Editing a minibinder against a DJ-1/PfpI family protein

The target is a DJ-1/PfpI family protein from Mammaliicoccus sciuri, possibly a single domain of it: MKKALIVLTEAYADWEVSYVAAELAMSHGFEIDTVSLGESTVTSIGQLKTIVDYTIDDIKEPYDALIIIGGNNWSQIENEQLVQLIKTSLDNNIVVGAICAAVDFFARNGLLTGYKHTGNDLNQWTTEEKYKAYTNALDFMNEDSVVDKNLVTANGSSA

The starting binder has 65 residues: RKEELRRVLEMVDEYEEENGDDDDEEIREFLRERLLFPLDNLGDDDIPVQLVFVFLIIFAIIRNN

Modelled complex:
Amino acid sequence: MKKALIVLTEAYADWEVSYVAAELAMSHGFEIDTVSLGESTVTSIGQLKTIVDYTIDDIKEPYDALIIIGGNNWSQIENEQLVQLIKTSLDNNIVVGAICAAVDFFARNGLLTGYKHTGNDLNQWTTEEKYKAYTNALDFMNEDSVVDKNLVTANGSSA
Amino acid sequence: RKEELRRVLEMVDEYEEENGDDDDEEIREFLRERLLFPLDNLGDDDIPVQLVFVFLIIFAIIRNN
């Protein structure tokens, strides 16, 4: 049985977590725990309220995947504990996924270095000062989703 | 996006050829089954990126076995 941690922030994207959680659960091979950055409850863009299983401070069990869901509040989020959780997960060969605005957080915190990836707006990352830690634009792939080693990234494009 | 799903299927098949059956066979068969419908029945524009994203995550977890 694998463990997947799904990180949800205020204003998380309903359509992103719904695919991820549903497919993992339907496999019967994953236990899913939801994680917030501190709140006991987070509210989606669609105004659904999720009571999380853990806050980021409370993660005590091993996990096989760390999945960071996008949303409308990522531009406001500065969280060194999350940065360190992602770094540690990547360094320990845990599968890390980031989608939509969550990838912006990776870019501005230098977490994409050494990984091929995609995202919403390469030009923003290469021109705005808050993304000065983003140094590997040559690794940006022109695909909607990219897997490289243990990192999976996807943009927020819709069909 | 169909090309991305085809790559996932190819990667799963290559992994199985190189490694045979393992503890994750049930998850691998699930992934293979889930790939069939969109590959056989959907146009490229009808496949959500979120679906490709989770299938890539599942594959990466299996590969890390």

The site is a nonpolar patch formed by target V20, L24, F30, I67, V95, I99 and V152, bordered by target K2, E23, E143 and D144. The binder lays its third helix across this patch, with its other two helices at the edges.

Every structure here is modelled, and every verdict on binding comes from calculation rather than experiment. Each round edits the incumbent, the best design so far, and is compared with it. Residues are the binder's unless identified as the target's.

Round 1. In helix 3, I57 packs against target I67 and V152, and A60 against target V95. What do I57L and A60P do?

Result: The predicted effect is strongly negative, and the variant has no reliable pose. Proline lacks the backbone NH that a helix needs, making it the likelier culprit, though the edits are not separated.

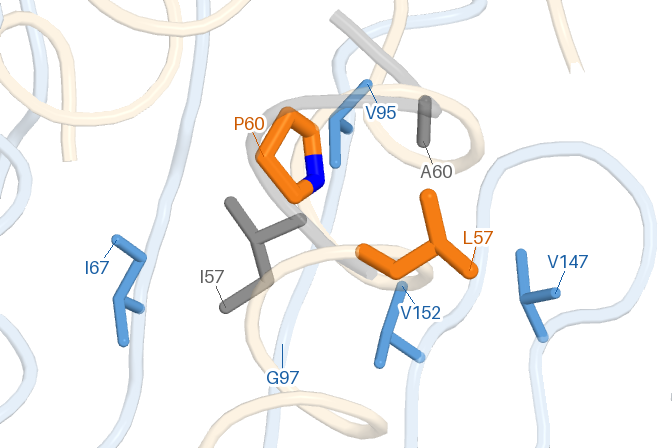
I57L and A60P overlaid on the earlier pose near target I67, V95 and V152, with old side chains gray, new ones orange and target residues blue. Only one of the repeated predictions is pictured each time, with dashes for its possible hydrogen bonds; the text goes by what most predictions agree on, which may be fewer bonds.

Round 2. E3 in helix 1 has no steady partner, while I61 in helix 3 touches target K2, F30, A65 and V95. How do E3R and I61V fare?

Result: The calculation favors the pair, which becomes the incumbent. R3 forms a salt bridge with target E143 as R7 loses its own. V61 trades target A65 for D64. A better charge match or an easier fit for valine could be responsible.

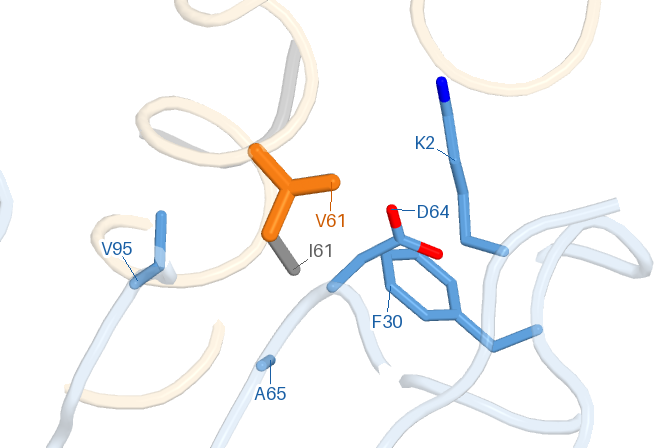
I61V with target K2, F30, D64, A65 and V95.

Round 3. In helix 2, I27 touches target G29 and F30, and the binder's F30 touches target E23, M26 and S27. In helix 3, L51 meets target Y19 and E23, and L56 meets target S145, V147 and V152. What follows from I27L, F30W, L51I and L56Q?

Result: This set is predicted to stabilize the complex and is carried forward. Q56 keeps the packing and adds hydrogen bonds to target S145 and the backbone of target V146. W30 bonds to the backbone of target M26, L27 rests on target F30, and I51 keeps its partners. Satisfying exposed backbone groups plausibly helps, but no single edit can take the credit.

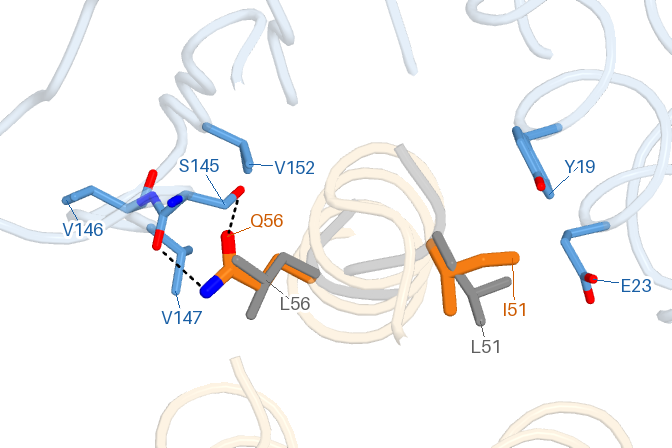
L56Q and L51I with target Y19, E23, S145, V146 and V147.

Round 4. R1 forms a salt bridge with target D144 and hydrogen bonds to target S157. F53 sits among target V20, I67, I99, V152 and A154. What happens with R1D and F53R?

Result: The variant ranks far lower and finds no dependable placement. Both edits are chemically suspect: one brings an acid toward an acid, and the other puts a charge into a nonpolar pocket.

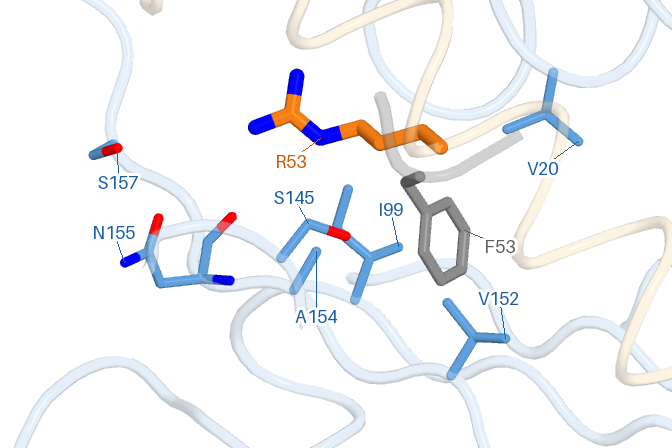
F53R overlaid on the earlier pose, among target V20, I99, V152 and A154.

Round 5. R3 has no steady contact in the incumbent, and I57 lies against target I67 and V152. What about R3Q with I57S?

Result: Binding is much less likely, by the model, and the pose is uncertain. Small, polar serine probably leaves the nonpolar surface uncovered, although losing the charge of R3 may contribute.

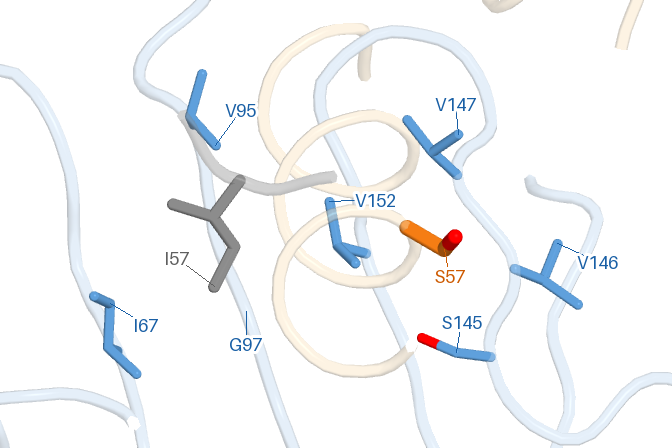
I57S overlaid on the earlier pose, near target I67, V95 and V152.

Round 6. L27 packs against target F30, and the terminal N65 only grazes target K2. How do L27T and N65H compare?

Result: The calculation disfavors them. H65 gains packing on target K2 and a hydrogen bond to target D64, but T27 merely brushes target F30. The lost nonpolar contact may outweigh the gains at the tail.

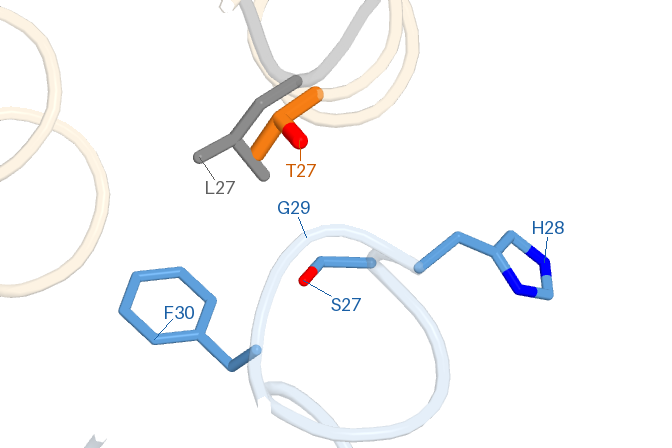
L27T with target S27, H28, G29 and F30.

Round 7. R1 engages target D144 and S157, while P48, just before helix 3, rests on target Y19. What is the effect of R1L and P48Q?

Result: They are predicted to destabilize the complex. Q48 still touches target Y19 and L1 lies against target D144, but leucine can make neither the salt bridge nor the hydrogen bonds. Losing proline's rigidity may also matter.

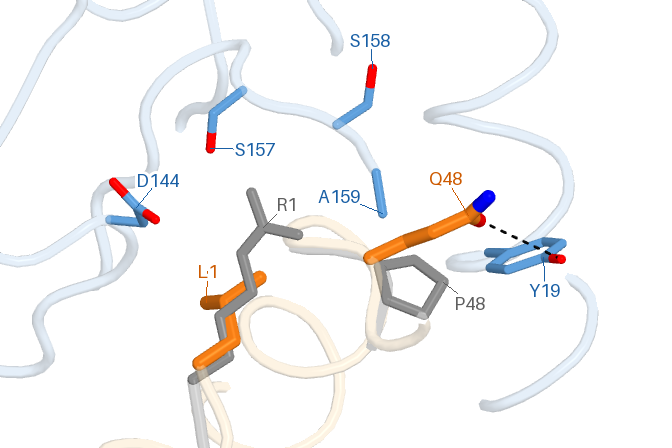
R1L and P48Q with target Y19, D144 and S157.

Round 8. R1, L27 and P48 hold the contacts just described, and V52 touches target S145. Where do R1K, L27I, P48V and V52T leave the design?

Result: It ranks far lower. K1 keeps the salt bridge but loses target S157, and I27 shifts from target F30 to K2 and G29. V48 and T52 retain their partners. These modest changes do not readily explain so large a drop.

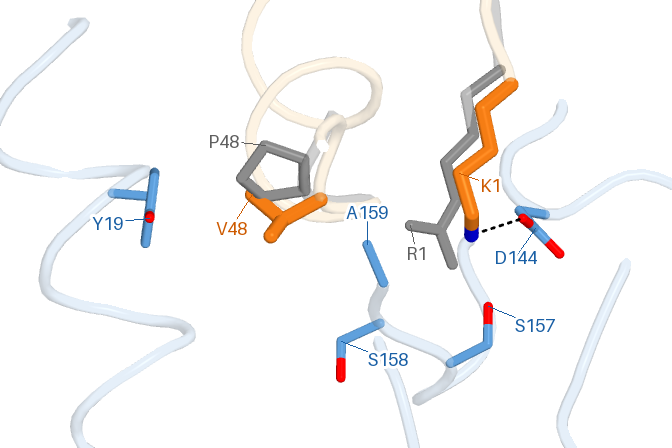
R1K and P48V with target Y19, D144 and S157.

Round 9. The loop residue D24 forms a salt bridge with target K2, and P38 in helix 2 has no steady partner. What do D24N and P38Y bring?

Result: The predicted effect is positive, giving a new incumbent. N24 holds target K2 through a hydrogen bond, Y38 bonds to target E23, and W30 gains packing on that same glutamate. Removing a proline may also steady helix 2, though neither edit is tested alone.

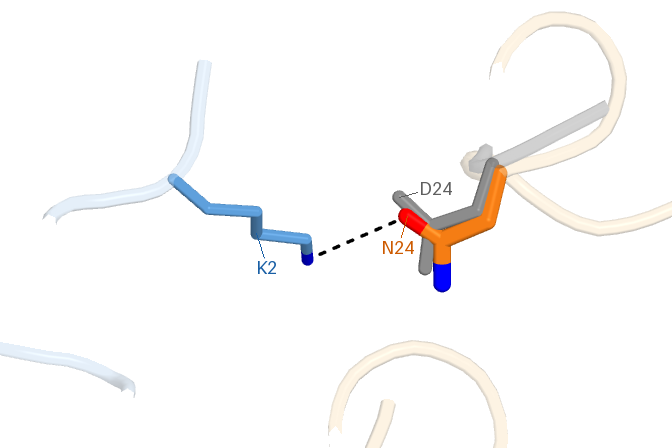
D24N beside target K2.

Round 10. F37 in helix 2 makes no lasting contact, and the loop residue D45 skims target A159. Do F37Y and D45E matter?

Result: The ranking barely moves, so the incumbent stays. Y37 and E45 remain just as peripheral, which probably explains the indifference.

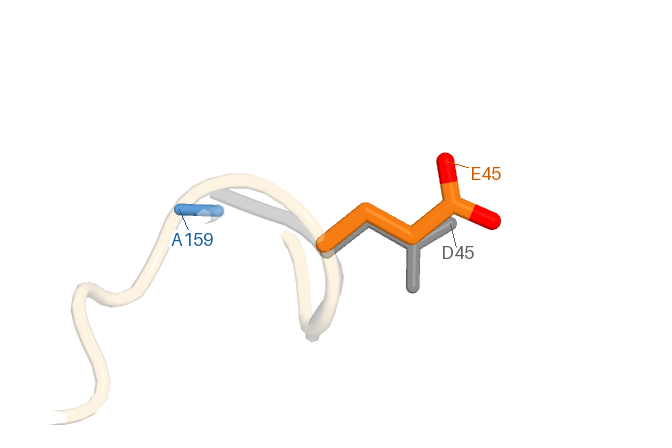
D45E near target A159.

Round 11. R1 pairs with target D144, F53 fills its pocket, I51 touches target Y19 and E23, and F55 touches target E23. What comes of R1Y, I51F, F53N and F55L?

Result: The set is strongly disfavored by the calculation. N53 bonds to target S145 but loses target V20, I67 and V152. Y1 offers only a neutral bond and packing to target D144, F51 loses target Y19, and L55 scarcely reaches target E23. The underfilled pocket is a likely major cause.

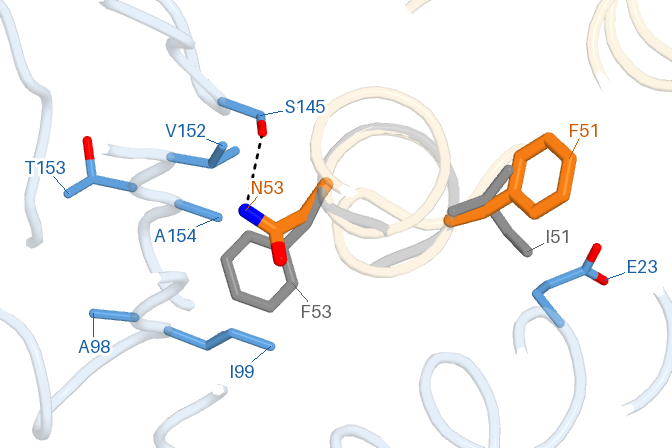
F53N and I51F with target E23, I99, S145, V152 and A154.

Round 12. E4 sits near the like charge of target E143, and L39 has no steady contact. How do E4L and L39I fare?

Result: Predicted stability is about the same, and neither is kept. L4 hardly touches the target, I39 stays uninvolved, and R3 bridges to target E143. The repulsion removed may have been weak in this exposed spot.

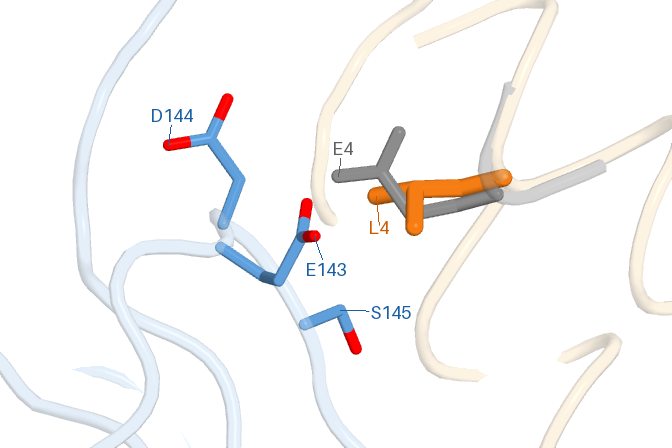
E4L with target E143, D144 and S145.

Round 13. R1 and P48 meet target D144 and Y19, I58 packs on target L24 and F30, and R63 bonds to the backbone of target K149. What about R1N, P48L, I58F and R63Y?

Result: This variant is less likely to bind, by the model. F58 adds target S27, but N1 and L48 only graze their partners and Y63 has none. L27 and W30 also lose contacts, perhaps crowded by the new ring.

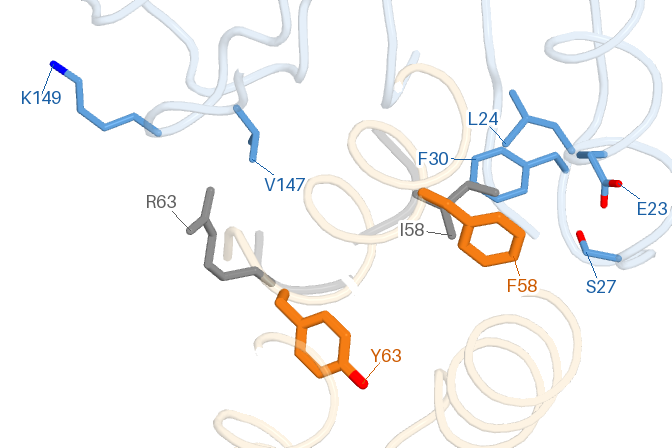
I58F and R63Y with target L24, S27, F30 and K149.

Round 14. E4 still lies near target E143, and the loop residue D23 has no steady partner. What if E4L accompanies D23E?

Result: The calculation has no clear preference, and the incumbent stands. The new glutamate just brushes target K2, and R3 again bridges to target E143. This supports the reading that the charge of E4 matters little.

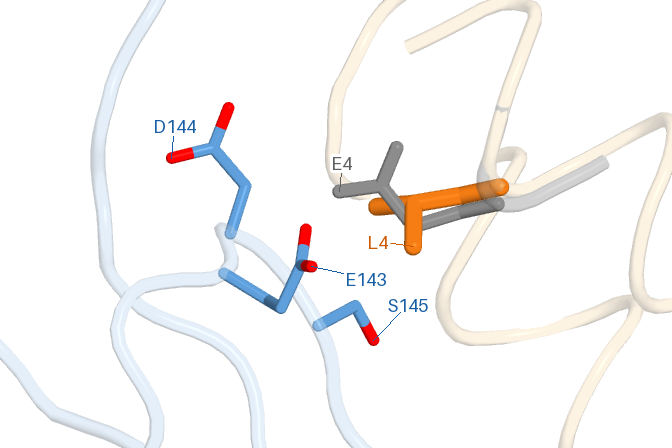
E4L beside target E143, D144 and S145.

Round 15. L27 rests on target F30, and P48 on target Y19. What do L27Q and P48G do?

Result: The pair ranks lower. Q27 leaves target F30, and G48 has no side chain to offer target Y19. Both aromatic rings lose a nonpolar partner, a plausible cause, and glycine may loosen the start of helix 3.

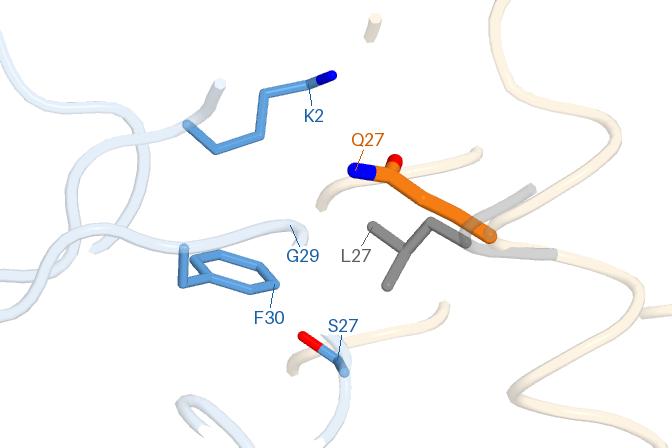
L27Q with target K2, S27, G29 and F30.

Round 16. N24 bonds to target K2, while V61 touches target K2, F30, D64 and V95. How does the design respond to N24W and V61M?

Result: A large destabilization is predicted. W24 replaces the hydrogen bond with packing, and M61 adds target A65. The lost bond or crowding around target K2 may be responsible, but the contacts do not settle it.

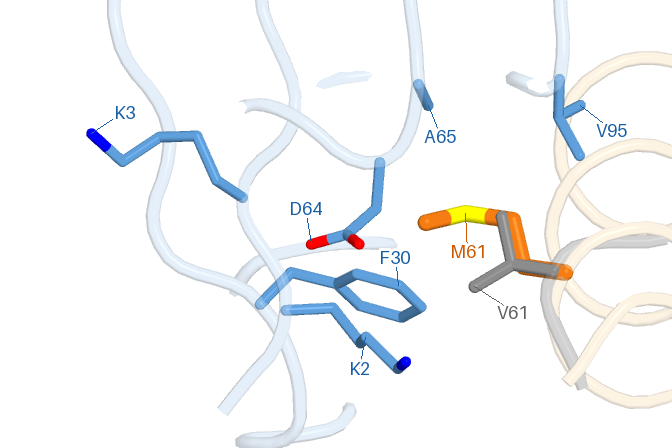
V61M with target K2, F30, D64, A65 and V95.

Round 17. W30 packs on target E23, M26 and S27, bonding to the backbone of that methionine. N64 bonds to the backbone of target N93. What changes with W30Y and N64T?

Result: The predicted effect is roughly neutral, so they are set aside. Y30 bonds to target E23 while Y38 loses its bond there, and T64 packs against target N93. Either aromatic side chain seems to suit position 30.

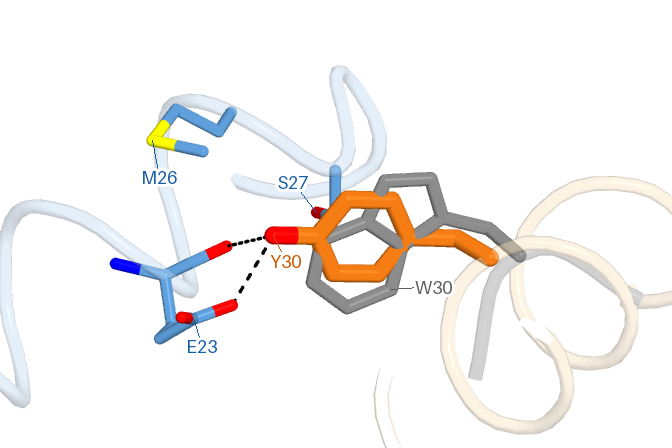
W30Y with target E23, M26 and S27.

Round 18. I57 contacts target I67 and V152, and A60 contacts target V95. What is the outcome of I57V and A60L?

Result: The variant ranks about level with the incumbent, which remains. V57 adds target V95, and L60 extends to target V147, N150 and V152, but Q56 loses its backbone hydrogen bonds. Gains and losses may cancel.

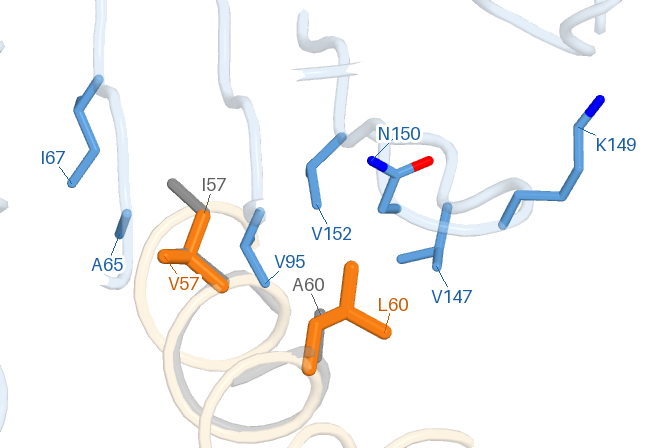
I57V and A60L with target I67, V95, V147, N150 and V152.

Round 19. Q56 bonds to target S145 and V146, next to I57 on target I67 and V152. How do Q56M and I57M fare?

Result: By the model, binding is about as likely as before, and the edits are not adopted. M56 keeps the packing without the hydrogen bonds, while M57 also reaches target V95, V96 and G97. Extra nonpolar contact may compensate, so the bonds of Q56 appear replaceable.

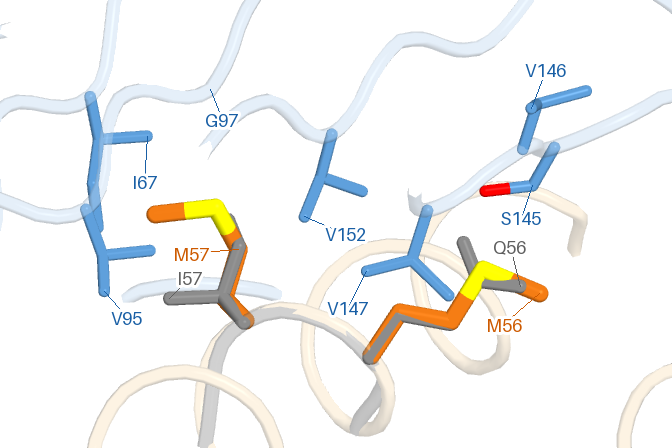
Q56M and I57M with target I67, V95, G97, S145, V146 and V152.

The best design is the incumbent from round 9, carrying E3R, D24N, I27L, F30W, P38Y, L51I, L56Q and I61V. It ranks far higher than the start and has a confidently predicted interface: RKRELRRVLEMVDEYEEENGDDDNEELREWLRERLLFYLDNLGDDDIPVQIVFVFQIIFAVIRNN

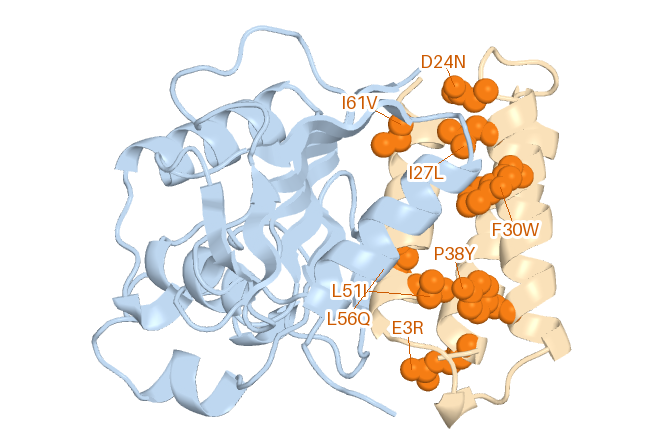
The final complex, with the target pale blue, the binder pale orange and side chains that differ from the start as orange spheres.

For this target, the predictions favor an unbroken third helix with a nonpolar face. F53 fills the central pocket, supported by V54 and I58. Position 57 accepts isoleucine, valine or methionine in the combinations tried, position 60 alanine or leucine, and position 61 suits compact valine. Position 56 can use glutamine to bond to the target's strand edge, or methionine when paired with M57.

Around this core, the calculations prefer R1 against target D144 and S157, P48 on target Y19, L27 on target F30, an aromatic hydrogen-bond donor at position 30, N24 by target K2, and Y38 by target E23. They disfavor variants with polar or charged residues at 53, serine at 57, proline at 60, added bulk at both 24 and 61, or replacements for R1 or P48. Because edits always come in groups, these preferences for individual positions remain inferences.